The target was a bacterial protein containing a DUF393 domain. Its binding site was largely helical, a stretch of aromatic and aliphatic side chains accompanied by several arginines.

Target sequence: MTAHVTVWFDGACPLCQREIALMRRLDRRGAIRFVDLRLPDATCPIDRAALLARFHAEENGRLLSGAAAFGAMWRAIPLLRPFGLLAGWPPLAPAFEVAYRRFLHLRPRLQKLFR

The starting design was a 64-residue minibinder with three helices and a short C-terminal tail.

Starting sequence: DDEEAEEIVEEAMRELFREMEEEEDPERAFFLRLAFAARVAREFLRRGNPEKAVNAFLFFLFLQ

Predicted complex (target, then binder):
């Protein structure tokens, strides 16, 4: 089975580890290739610092970032696909990006919950 | 105002993460997330803030 979407994540981030583990388990078809940016062999399509600053995914040869990247990941998982389709719908895409940016603002506080 | 909203979301996240740790089924874990997202969104609607309700619901989807 060939992966359709590639995602890059920070393997040293406890919040990321937990959520990526959930996505791996939900991705029963193996449609997603998960790349851990902390591994020495990680293939980086752009600067590693940029990949660490925002969530990135590659779908159909296009590199996406932020909420659009989450949309790509969700579209690859049947259970989550409806949310992925909404995230890619132009009238709603800005709302998803706003929510993603607010998540980034709170992310340091949320990471404390995994100590 | 924004600080209060962040506290509401943060408290709900704390409860969610605690309950998700006990859930072995990944689909049930995701449905727990949706349940908490709906609860927080409803709280913001009750407070008359539909914009924050939408934002809070979507926020739960980005827990990666």
């Amino acid at each position: 089975m060939t992966a359709h979407v590639t995602v890059w994540f920070d393997g040293a981030c406890p919040l990321c580890q937990r959520e990526i583990a959930l996505m791996r388990r939900l991705d029963r078809r193996g449609a997603i290739r998960f790349v851990d940016l902390r591994l020495p062999d990680a293939t980086c399509p752009i600067d590693r610092a940029a990949l660490l600053a925002r969530f990135h995914a590659e779908e159909n040869g296009r590199l996406l970032s932020g909420a659009a990247a989450f949309g790509a990941m969700w579209r690859a998982i049947p259970l989550l696909r409806p949310f992925g389709l909404l995230a890619g719908w132009p009238p709603l895409a800005p709302a998803f990006e706003v929510a993603y940016r607010r998540f980034l603002h709170l992310r340091p506080r949320l990471q404390k919950l995994f100590r | 105002d924004d600080e209060e909203a962040e506290e509401i979301v943060e408290e709900a996240m704390r409860e969610l993460f605690r309950e998700m740790e006990e859930e072995e089924d990944p689909e049930r874990a995701f449905f727990l997330r949706l349940a908490f997202a709906a609860r927080v969104a409803r709280e913001f609607l009750r407070r008359g803030n539909p914009e924050k309700a939408v934002n809070a619901f979507l926020f739960f989807l980005f827990l990666q």

All structures and binding outcomes here were computed rather than measured. Each round mutated the working design, meaning the best binder up to that point, and was compared with it.

## Round 1: P26Q

Once P26Q was introduced, the binder was predicted to bind far more loosely. In binder helix 2, the proline had rested against target R25 and L26. The glutamine variant could not be placed reliably on the target, so its contacts offered no explanation. Proline stayed.

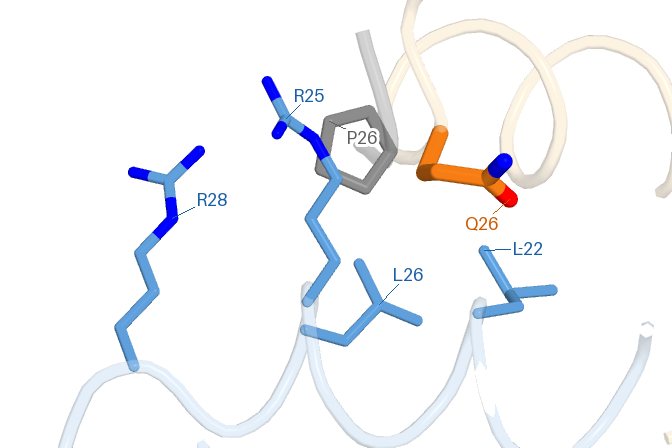
P26Q, with the old side chain gray, the new one orange, and target L22, R25, L26 and R28 blue. The close-ups each come from a single predicted structure, whose polar contacts are dashed; the text follows the consensus of the predictions, so the two can differ.

## Round 2: F62M

With F62M, the binder was predicted to grip the target better. This tail position sat among target A67, F70, W74, F96, A99, Y100 and F103, and methionine kept all but F103. Although a few contacts elsewhere also disappeared, a flexible chain may have fitted this aromatic pocket more comfortably than a rigid ring. F62M entered the working design.

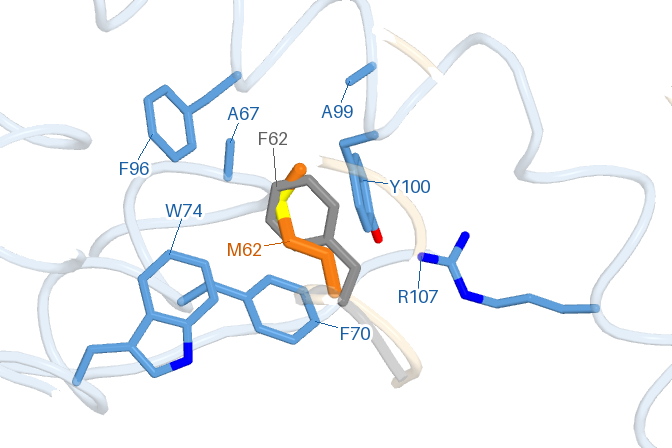
F62M among target A67, F70, W74, F96, A99 and Y100.

## Round 3: L58A

The modelled L58A complex held together far less tightly than that of the working design. Leucine in binder helix 3 had touched target F96 and A99, whereas alanine reached only F96, probably leaving a gap in the hydrophobic packing. Leucine was retained.

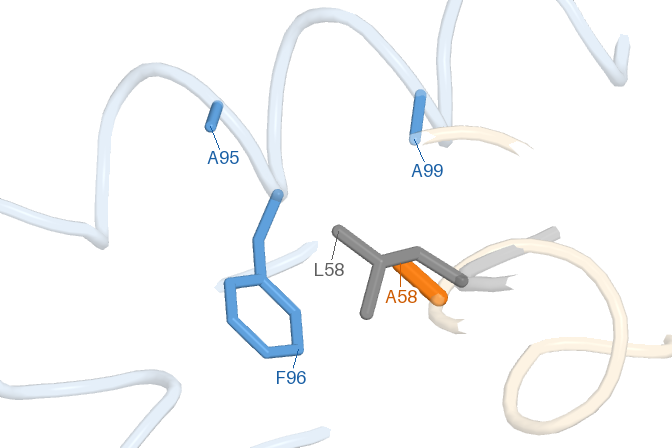
L58A beside target A95, F96 and A99.

## Round 4: L34R

Following L34R, predicted binding was severely impaired. Leucine in binder helix 2 had lain against target F83, and the arginine variant gave no trustworthy arrangement of the complex. The cost of burying a charge was a plausible but unconfirmed cause. The mutation was dropped.

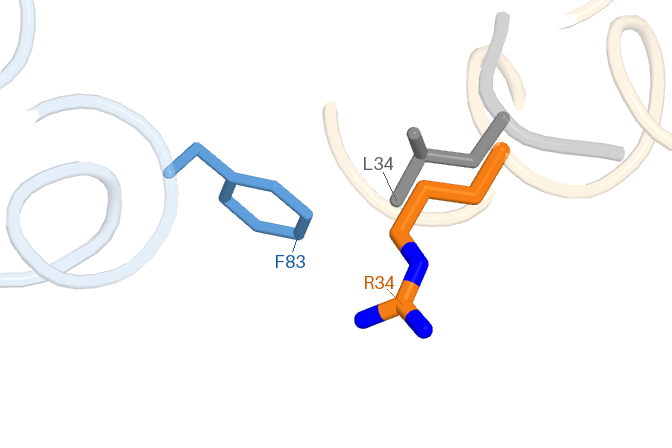
L34R beside target F83.

## Round 5: P26I

The computed verdict on P26I was weaker binding. Isoleucine kept proline's contacts with target R25 and L26 and added L22. However, binder E24 lost its backbone hydrogen bond to target R25, and binder E27 lost touch with target L26. Proline, which was kept, may have shaped the start of helix 2 for these neighbours.

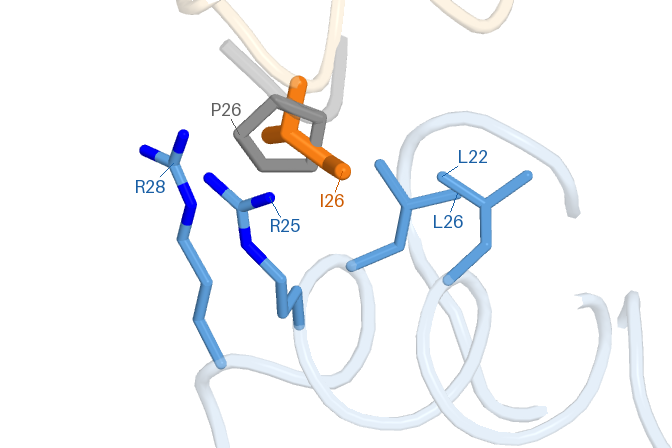
P26I near target L22, R25, L26 and R28.

## Round 6: F30L

Once F30L was in place, the binder was expected to bind more loosely. Phenylalanine in binder helix 2 had met target L80 and F83; leucine met target L26, L79 and L80. Binder F57 picked up F83, but apparently did not make up for the lost aromatic pairing. Phenylalanine stayed.

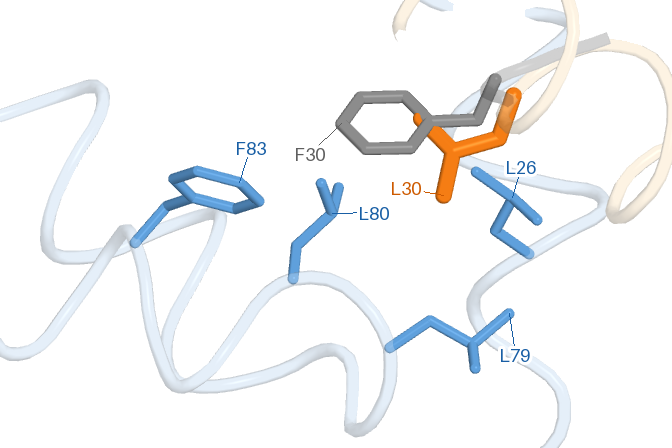
F30L with target L26, L79, L80 and F83.

## Round 7: F59Y

With F59Y, the predicted grip was about the same. Tyrosine in binder helix 3 preserved the contacts with target F103 and L110 and added a hydrogen bond to the F103 backbone. That bond may only have repaid the cost of stripping water from the hydroxyl. The mutation was not carried forward.

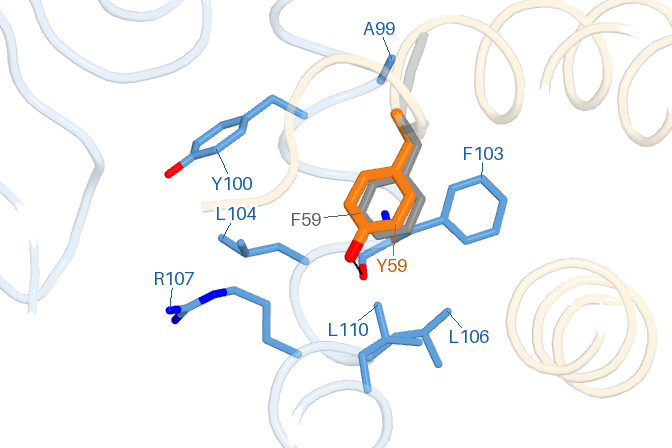
F59Y near target F103, L106, R107 and L110.

## Round 8: L58V

The L58V complex was predicted to be less tight than that of the working design. Valine still touched target F96 and A99, but binder M62 lost target A99, and contacts gained elsewhere did not compensate. Together with L58A, this suggested that the position needed leucine's reach, and leucine remained.

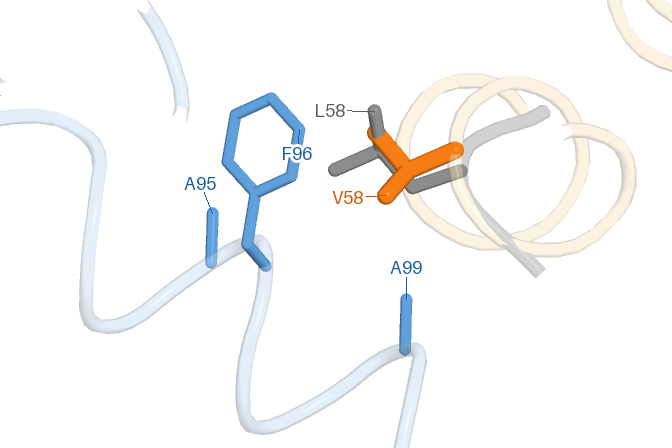
L58V beside target A95, F96 and A99.

## Round 9: P26S

Following P26S, the complex showed impaired binding in the prediction. Serine still met target R25 and L26, but binder E27 again parted from target L26. A small side chain had not replaced proline either, consistent with a role for the ring's backbone constraint. The working design was unchanged.

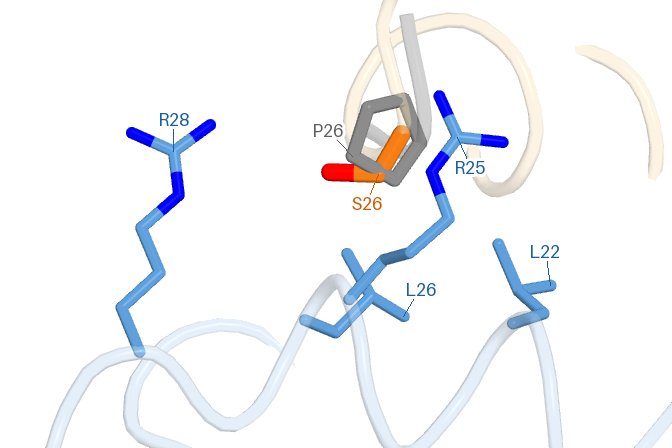
P26S near target L22, R25, L26 and R28.

## Round 10: L63D

For L63D, the computed verdict was much weaker binding. Leucine in the binder's tail had leaned on target E19. Aspartate put a negative charge beside that glutamate, and binder Q64 lost its contact with target I20. Repulsion probably unsettled the tail, and the mutation was discarded.

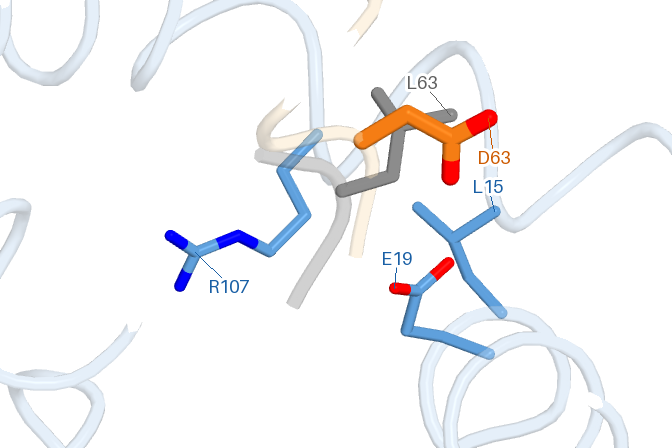
L63D with target L15, E19 and R107.

## Round 11: A29I

Once A29I was made, the modelled binder held the target more loosely. Alanine in binder helix 2 had only grazed target L22, while isoleucine settled against it, and binder F17 gained target L113. These added contacts did not explain the decline. Alanine was kept.

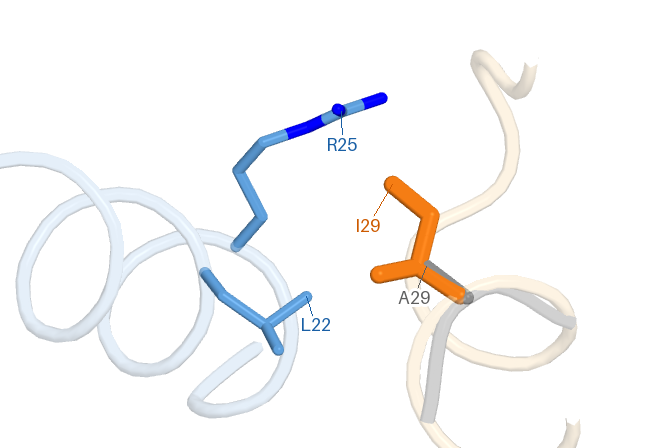
A29I beside target L22 and R25.

## Round 12: E6Y

With E6Y, the binder was expected to grip better. Glutamate in binder helix 1 had formed a hydrogen bond to target H105 and a salt bridge with target R109. Tyrosine gave up both but stayed against target H105 and L106. Binder E10, F17 and F30 gained contacts, while F59 and M62 lost some. A broad ring may have been worth more here than polar bonds that compete with water. E6Y joined the working design.

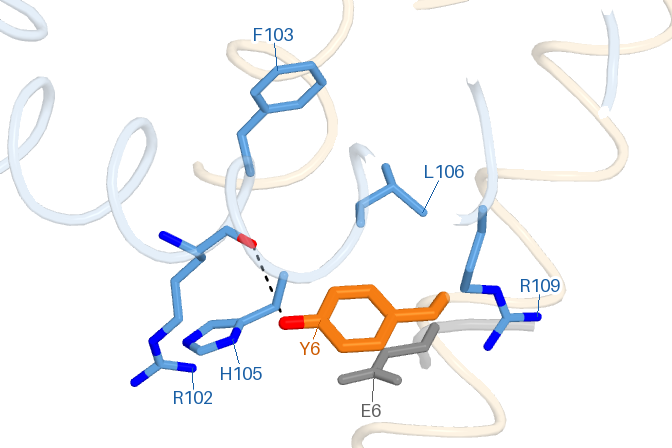
E6Y near target R102, H105, L106 and R109.

## Round 13: Y6R

The Y6R complex was computed to be far less tight than that of the working design. Arginine retained target L106 but lost H105 and brought its positive charge close to target R109. As in round 10, repulsion between like charges was the likely problem. Tyrosine stayed.

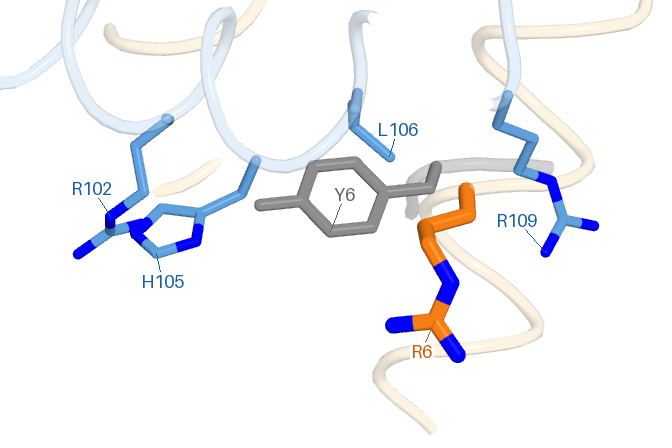
Y6R with target R102, H105, L106 and R109.

## Round 14: A5F and F59M

Following A5F and F59M together, predicted binding improved. Alanine in binder helix 1 had made no consistent contact, whereas phenylalanine lay against target R102, whose flat guanidinium group could suit an aromatic partner. In helix 3, methionine kept the contacts that binder F59 had by then, with target A99, R102, F103 and L106. Neither mutation was tested alone, so the credit could not be divided. Both were carried forward.

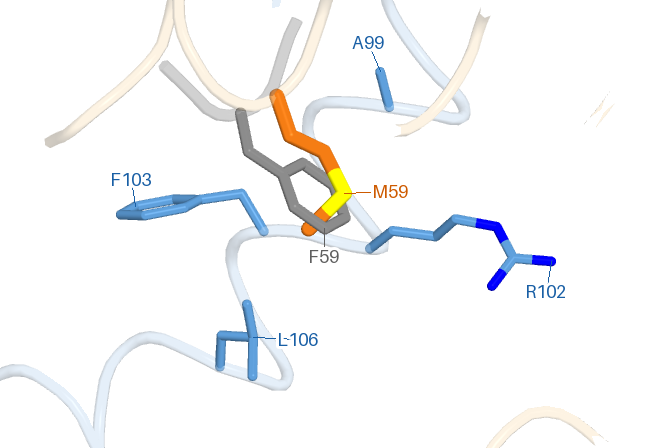
F59M among target A99, R102, F103 and L106.

## Round 15: Y6S and E27I

The computed verdict on Y6S with E27I was roughly steady binding. Serine gave up tyrosine's packing against target R102, H105 and L106, and only brushed L106 and R109. Isoleucine in binder helix 2 kept target L79 but lost the salt bridge with target R28. New contacts from binder E10 and F17 may have compensated, or one mutation may have offset the other. Neither was kept.

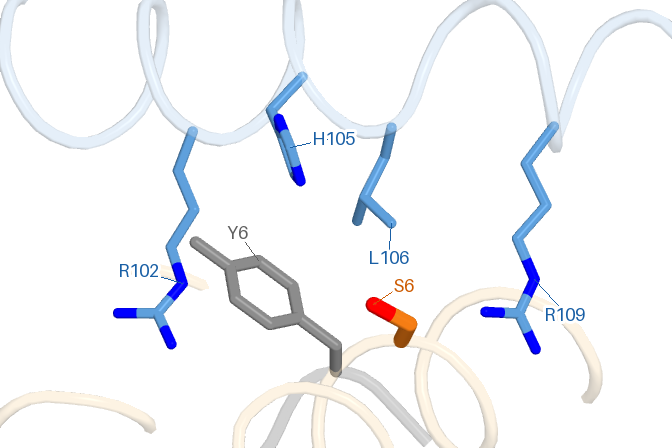
Y6S near target R102, H105, L106 and R109.

## Round 16: P26L and L61A

Once P26L and L61A were combined, the binder was predicted to bind more loosely. The new leucine kept target R25 but traded target L26 for A21 and L22. Binder E21 and E27 lost their salt bridges to target R18 and R28, and binder E24 lost its backbone hydrogen bond. In helix 3, alanine at position 61 kept target W74 but no longer reached F83. Either mutation could have been responsible, and both were dropped.

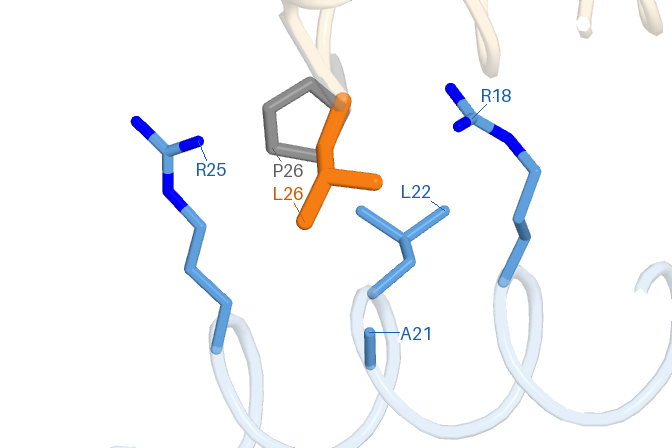
P26L, with the old binder laid onto the new pose, near target R18, A21, L22 and R25.

## The final design

The best design carried A5F, E6Y, F59M and F62M, and was predicted to bind far better than the start, with a confidently modelled interface.

Final sequence: DDEEFYEIVEEAMRELFREMEEEEDPERAFFLRLAFAARVAREFLRRGNPEKAVNAFLMFLMLQ

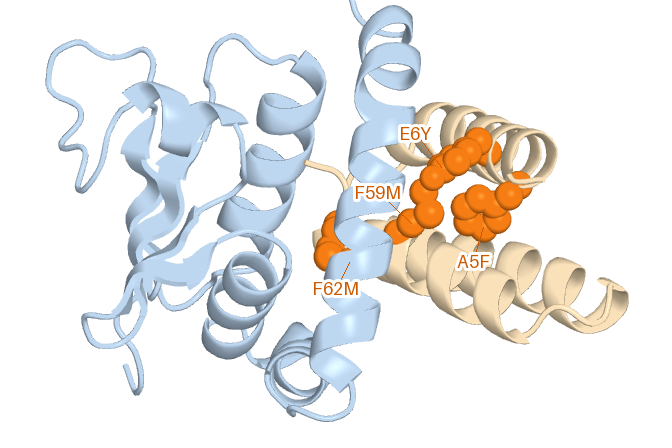
The final complex, with the target pale blue, the binder pale orange, and side chains that differ from the start as orange spheres.

The predictions favored a well-filled hydrophobic centre. Binder F30, L34 and L61 gathered around target F83, binder L58 covered target F96 and A99, and methionine suited the aromatic pocket at binder position 62 better than phenylalanine. Binder position 59 was more tolerant, accepting phenylalanine, tyrosine or, alongside A5F, methionine.

Around that centre, they favored proline at binder position 26 over every replacement tried. The best design presented aromatic rings at positions 5 and 6 to the target surface formed by R102, H105 and L106, although serine at 6 was tolerated together with E27I. It also paired binder D2, E10, E21 and E27 with target arginines, and binder R33 with target E19.

The changes to avoid in the binder, by these predictions, were shortening L58 or F30, enlarging A29 to isoleucine, putting arginine against target F83, and placing like charges beside target E19 or R109.